The binder covered a largely helical surface of a PilT domain-containing protein from Glycocaulis alkaliphilus. This surface comprised a hydrophobic patch, a proline-containing stretch with exposed backbone, and an acidic edge. All structures and effects described here came from structure prediction rather than measurement, and real binding may differ.

Target sequence: MLDASVAIAWVLPSQSTPATQKLLAQSDEYELAAPYIFGWEVGNQFVRFSRRGLIYQDALDGLDALGIRYFAPASIDDTLASGQGALAANLSLFDFAYLSLAVTLDAPLASRDAGLLAACEALGAPFIDLR

Starting binder sequence: GLRRVKVPSEDDDGRPRLVEVEVDEDISEDDLDRFLAAASVEYRRRRLERLEAELAADPGDEELARRVRKTAFILRRARQFQAQLA

The binder's second helix lay across the hydrophobic patch and the proline-containing stretch, while its first helix and second strand met the acidic edge at target D28 and E29. Each candidate carried several replacements in the binder and was compared with the parent, the best design up to that point.

## Candidate 1

The set P8→L, R69→E and F81→Y was predicted to underperform the parent by a wide margin. No reliable binding pose emerged. Binder P8 and R69 had only grazed the target, whereas F81, on the second helix, had rested against target S16, T17, P18 and Q21. An added hydroxyl may have fitted poorly there.

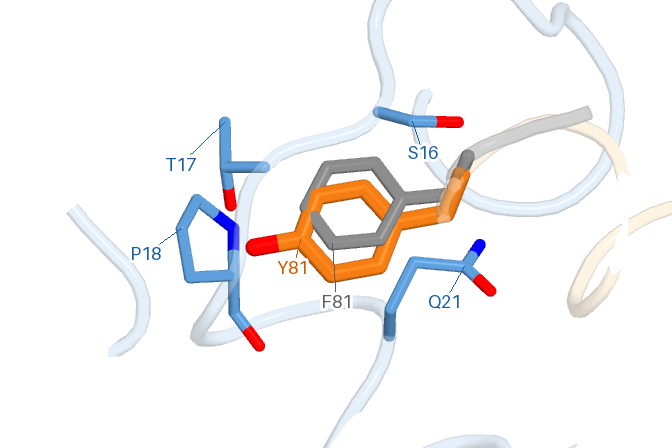
F81→Y is overlaid on the parent's pose near target S16, T17, P18 and Q21, with the old side chain gray, the new one orange and target residues blue. Throughout, dashed lines are the polar contacts of just the one model drawn; only those that persist from model to model count as bonds in the text.

## Candidate 2

Our reading of R44→D, K70→T and F73→Y was a large loss in predicted affinity, with no dependable pose. Binder R44 and K70, one on each helix, had formed salt bridges to target D28, and an aspartate at 44 could repel it. Tyrosine also brought a polar group to where F73 had met target V11, G62, A65 and L66.

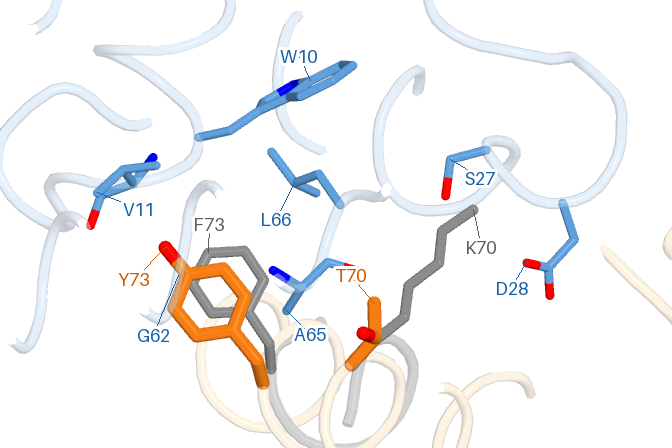
K70→T and F73→Y are overlaid on the parent's pose near target V11, D28, A65 and L66.

## Candidate 3

The variant with R17→K, K70→G and F81→A showed a steep fall in predicted affinity. It could not be placed with confidence. Binder R17 had bonded to target E29 through the backbone, which lysine could in principle preserve. The loss of the K70 side chain and the F81 ring therefore seemed likelier causes.

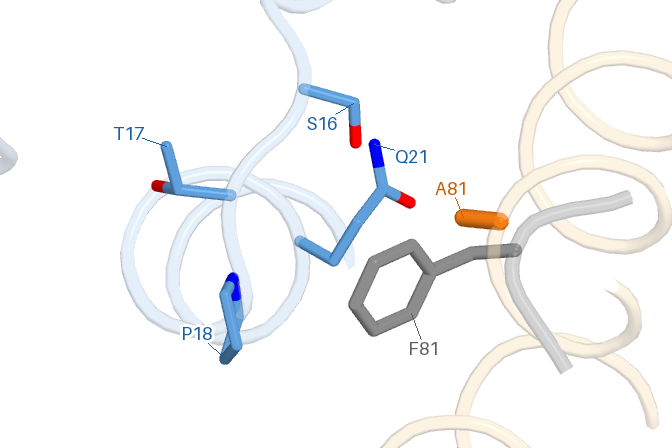
F81→A is shown with target S16, T17, P18 and Q21.

## Candidate 4

Together, F73→L, R77→V and Q84→E ranked far below the parent in predicted binding, and the pose was uncertain. Along the binder's second helix, R77 had hydrogen-bonded to the backbone of target W10 and V11, and Q84 to that of P13. Neither valine nor charged glutamate offers a side-chain donor for such bonds.

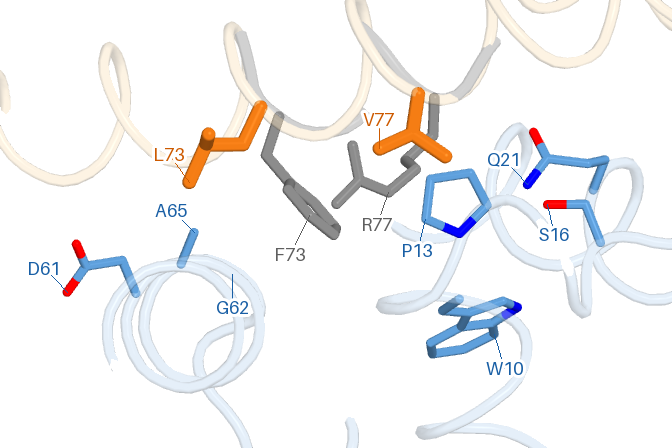
R77→V and F73→L are overlaid on the parent's pose near target W10, P13, G62 and A65.

## Candidate 5

For S40→L, F73→I and R77→D, the computed outcome was a large drop in affinity. No convincing pose was found. Binder S40 had been peripheral, just reaching target A25. Isoleucine probably covered less of the hydrophobic patch than F73, and aspartate lacked the reach and donor groups of R77.

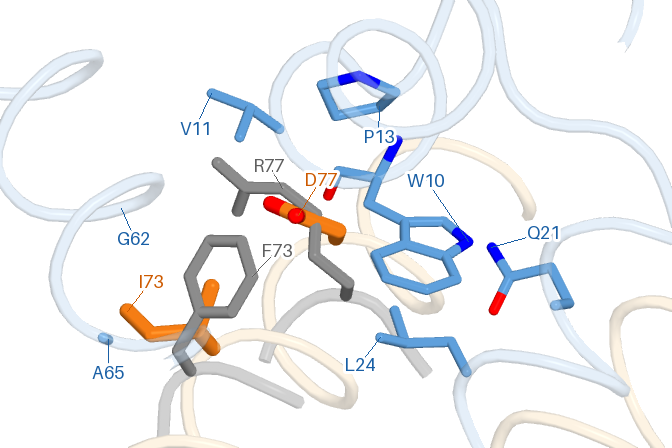
R77→D and F73→I are shown with target W10, V11, P13 and A65.

## Candidate 6

The variant with L18→F, R47→M and F81→L lost heavily in predicted affinity and had no settled pose. Binder L18, on the second strand, had lain against target Q26 and E29, and R47 had paired with D28. The replacements added bulk at 18, removed charge at 47 and removed the ring at 81, and their effects could not be separated.

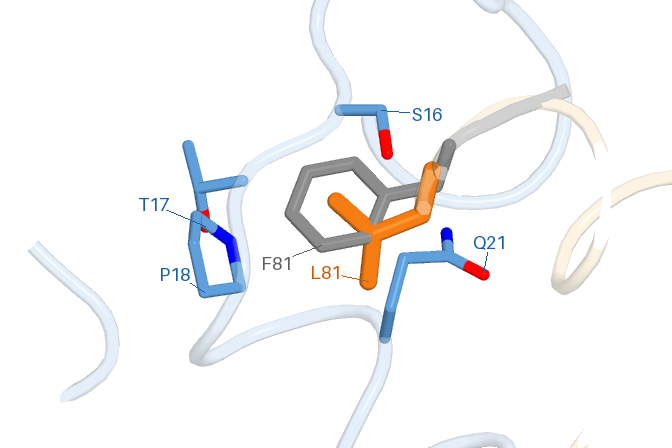
F81→L is shown with target S16, T17, P18 and Q21.

## Candidate 7

The set R17→N, Y43→F and Q84→E was predicted to underperform the parent. Binder N17 kept the backbone bond to target E29. However, F43 lost the tyrosine's light contact with D28, and E84 only brushed P13 where glutamine had hydrogen-bonded. These lost polar contacts offered a plausible explanation.

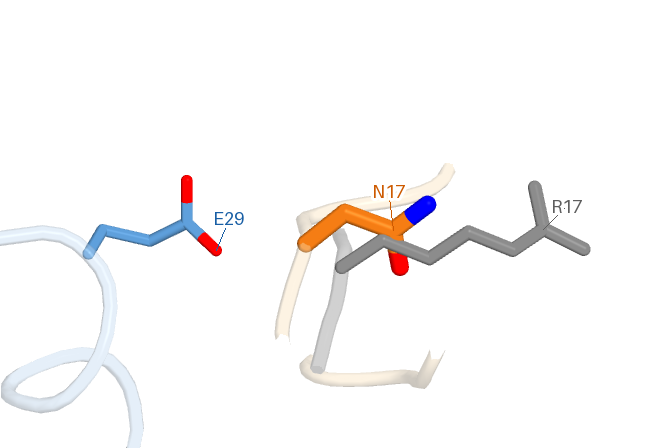
R17→N is shown with target E29.

## Candidate 8

We read R17→H, R44→L and R66→T as a loss in modelled affinity. Binder H17 lost the backbone bond to target E29, and T66 no longer reached the target. L44 still touched A25 but lacked the arginine's hydrogen bond there and its salt bridge to D28. The K70 salt bridge also disappeared, suggesting a looser hold on the acidic edge.

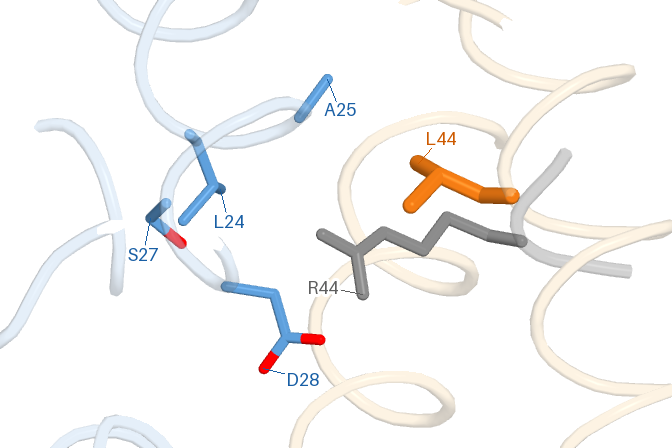
R44→L is shown with target L24, A25, S27 and D28.

## Candidate 9

The variant with Y43→W, R47→K and K70→F gave a large predicted affinity loss and no trustworthy pose. All three binder positions had faced target D28. Lysine preserved the charge at 47, but larger rings at 43 and 70 may have crowded the acidic residue.

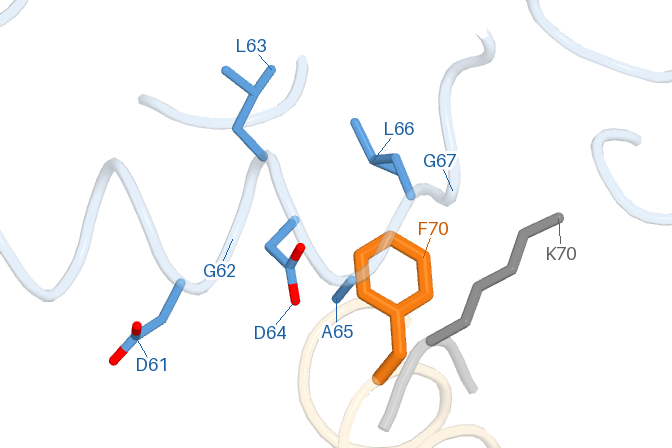
K70→F is overlaid on the parent's pose near target D64, A65, L66 and G67.

## Candidate 10

In combination, R17→P, D33→I and R47→M fell below the parent in predicted binding. Binder I33, on the first helix, met target P18 as aspartate had, while M47 gave up the salt bridge to D28. P17 lost contact with E29, possibly because proline has no backbone NH and suits strands poorly.

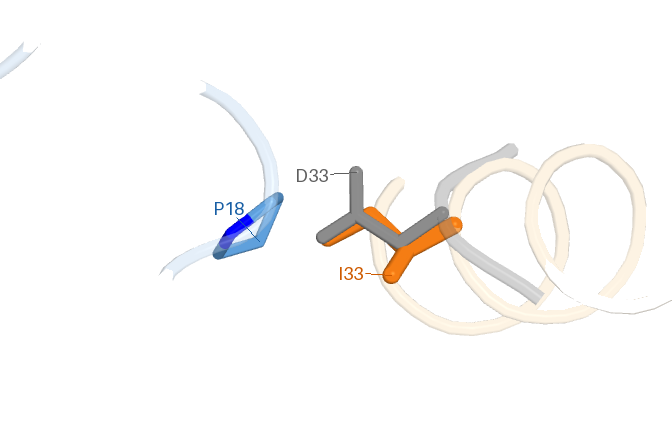
D33→I is shown with target P18.

## Candidate 11

Our assessment of R17→K, R44→L and F81→H was a decline in predicted affinity. Binder H81 stayed against target T17, P18 and Q21 but no longer reached S16. K17 lost the backbone bond to E29, and L44 kept only nonpolar contact with A25. K70 again parted from D28, so the interface appeared weakened at both ends.

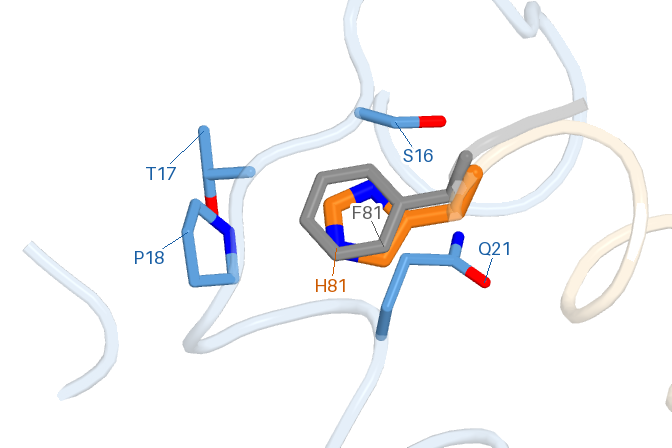
F81→H is shown with target S16, T17, P18 and Q21.

## Candidate 12

The variant with L18→F, Y43→I and R66→H dropped sharply in predicted affinity, leaving the pose unresolved. Binder Y43 and R66 had made only marginal contacts. Both candidates carrying F18 had now lacked a reliable pose, which suggested limited room beside target Q26 and E29.

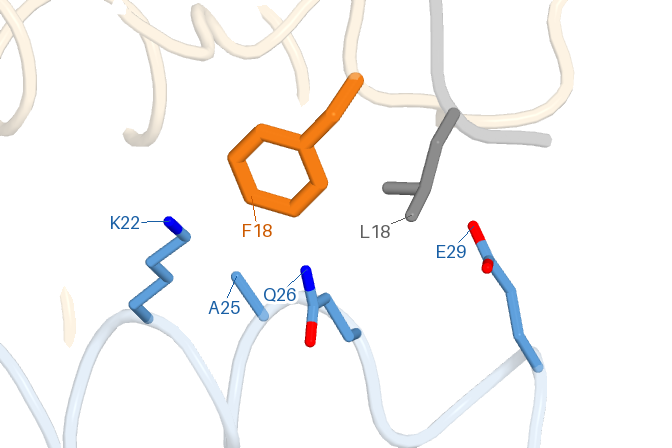
L18→F is shown with target K22, A25, Q26 and E29.

## Candidate 13

The set D33→N, R44→H and F73→W was predicted to outperform the parent by a wide margin. Binder W73 kept the phenylalanine's contacts and extended to target W10 and L24. N33 remained against P18 without the negative charge, and H44 rested against A25, although neither it nor K70 formed a salt bridge to D28.

Broader hydrophobic coverage or the neutral side chain at 33 may have helped, but no replacement was tested alone. This candidate became the parent, and in it binder Y43 hydrogen-bonded to target D28.

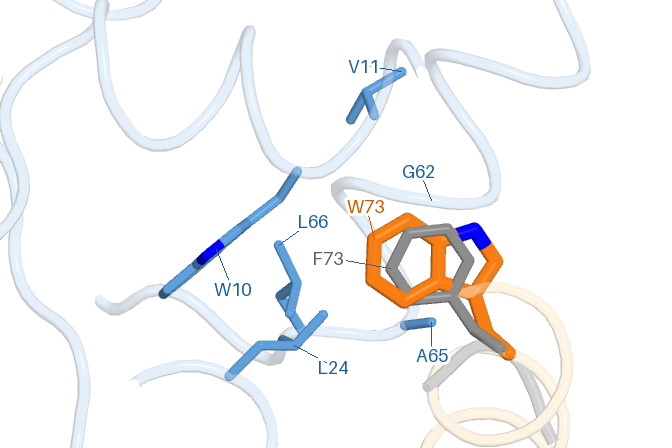
F73→W is shown with target W10, V11, L24, G62, A65 and L66.

## Candidate 14

We read L18→T, R77→H and Q80→N as a large loss in expected affinity. Binder H77 kept the bond to the backbone of target W10 but lost V11 and P13, and the shorter N80 also left P13. The Y43 bond to D28 disappeared. New hydrogen bonds from T18 to target E29 and a salt bridge from R69 to target D64 apparently did not compensate.

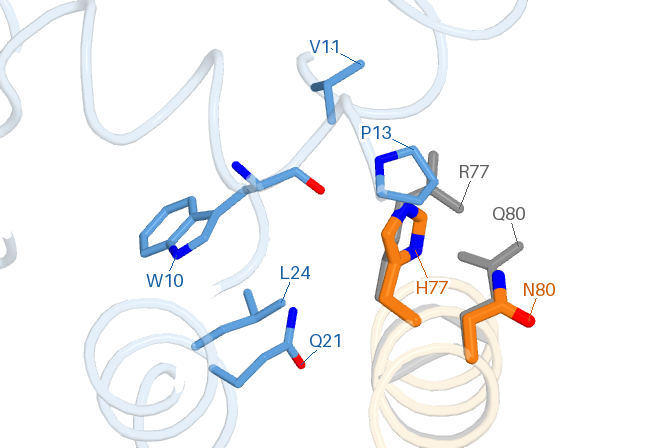
R77→H and Q80→N are shown with target W10, V11 and P13.

## Candidate 15

The variant with K6→I, R47→A and A78→S was roughly level with the parent in predicted affinity and was not carried forward. Binder positions 6 and 78 remained in slight contact with target Q26 and Q21, respectively. A47 lost the salt bridge to D28, which suggested that this ion pair was dispensable in this parent.

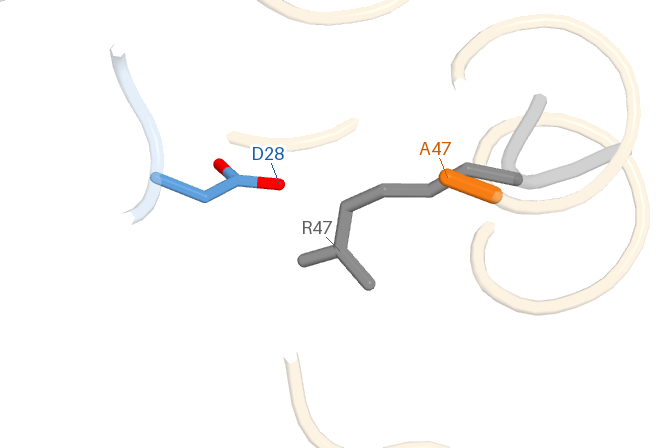
R47→A is shown with target D28.

## Candidate 16

Together, L2→P, W73→F and I74→V surpassed the parent in predicted binding. Binder position 2 lay in a loop without steady target contact. The restored F73 gave up target W10 and L24, while the smaller V74 kept its own contact with L24. K70 shifted from target A65 to S27 and hydrogen-bonded to its backbone.

Smaller side chains may have let the second helix settle differently, though the contacts did not fully explain the gain. Tryptophan was evidently not required at 73. This candidate became the parent.

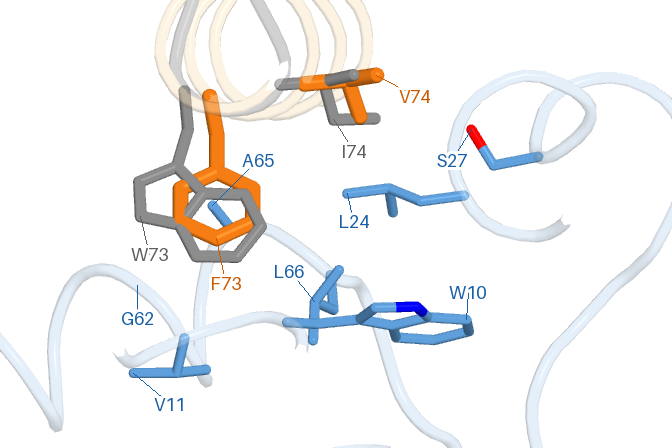
W73→F and I74→V are shown with target V11, L24, S27, A65 and L66.

## Candidate 17

For Y43→L, R69→F and K70→Y, the modelled result was a large loss of affinity, without a credible pose. Binder R69 had only skimmed target A65. Leucine could not reproduce the Y43 hydrogen bond to D28, and a rigid tyrosine was probably a poor substitute for K70 at the S27 backbone.

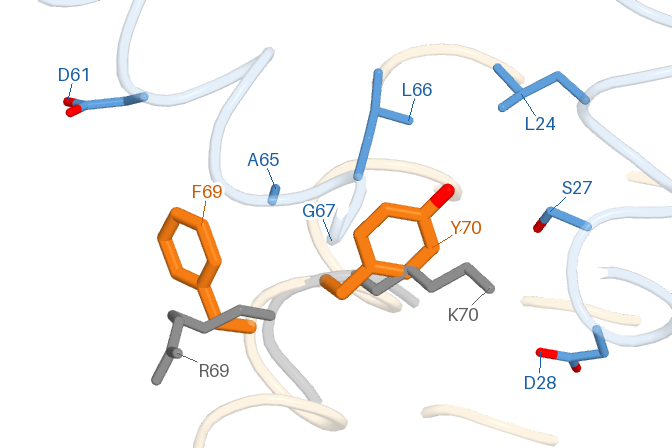
K70→Y and R69→F are overlaid on the parent's pose near target S27, D28 and A65.

## Candidate 18

The variant with K70→L, R77→M and F81→W showed a severe predicted affinity loss and no well-defined pose. Nonpolar side chains at binder positions 70 and 77 could not bond to the backbone of target S27, W10 and V11. Tryptophan may also have been too large for the site beside P18 and Q21.

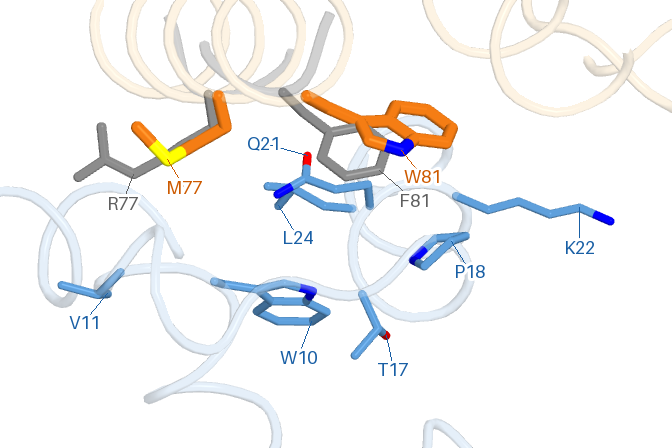
F81→W and R77→M are shown with target W10, V11, P18 and Q21.

## Final design and target preferences

Candidate 16 was the best design overall, with a confidently modelled interface and far stronger predicted binding than the start. It differed from the starting binder by L2→P, D33→N, R44→H and I74→V.

Final binder sequence: GPRRVKVPSEDDDGRPRLVEVEVDEDISEDDLNRFLAAASVEYHRRRLERLEAELAADPGDEELARRVRKTAFVLRRARQFQAQLA

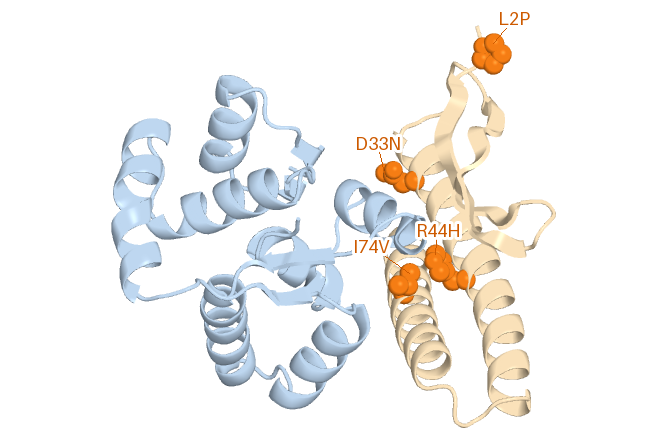
The final complex is shown with the target pale blue, the binder pale orange and the side chains that differ from the start as orange spheres.

Because replacements were always made in groups, preferences at single positions remained inferences. The predictions favored an interface carried by the binder's second helix, with phenylalanine or tryptophan at 73 against target V11, G62, A65 and L66, a compact hydrophobic residue at 74 against L24, and phenylalanine at 81 against S16, T17, P18 and Q21. Exposed target backbone was best met by long hydrogen-bond donors: K70 at S27, R77 at W10 and V11, and Q84 at P13, with Q80 alongside. Every candidate that replaced binder K70, R77 or F81 fared worse.

Around the rim, the favored binder had N33 against target P18, H44 against A25, Y43 bonded to D28, and R17 and L18 beside E29. Salt bridges to D28 appeared less important, since those from binder positions 44, 47 and 70 could be lost without a net penalty. The predictions argued against acidic residues at binder positions 44, 77 and 84, aliphatic residues or tyrosine at 73, phenylalanine at 18, and proline at 17.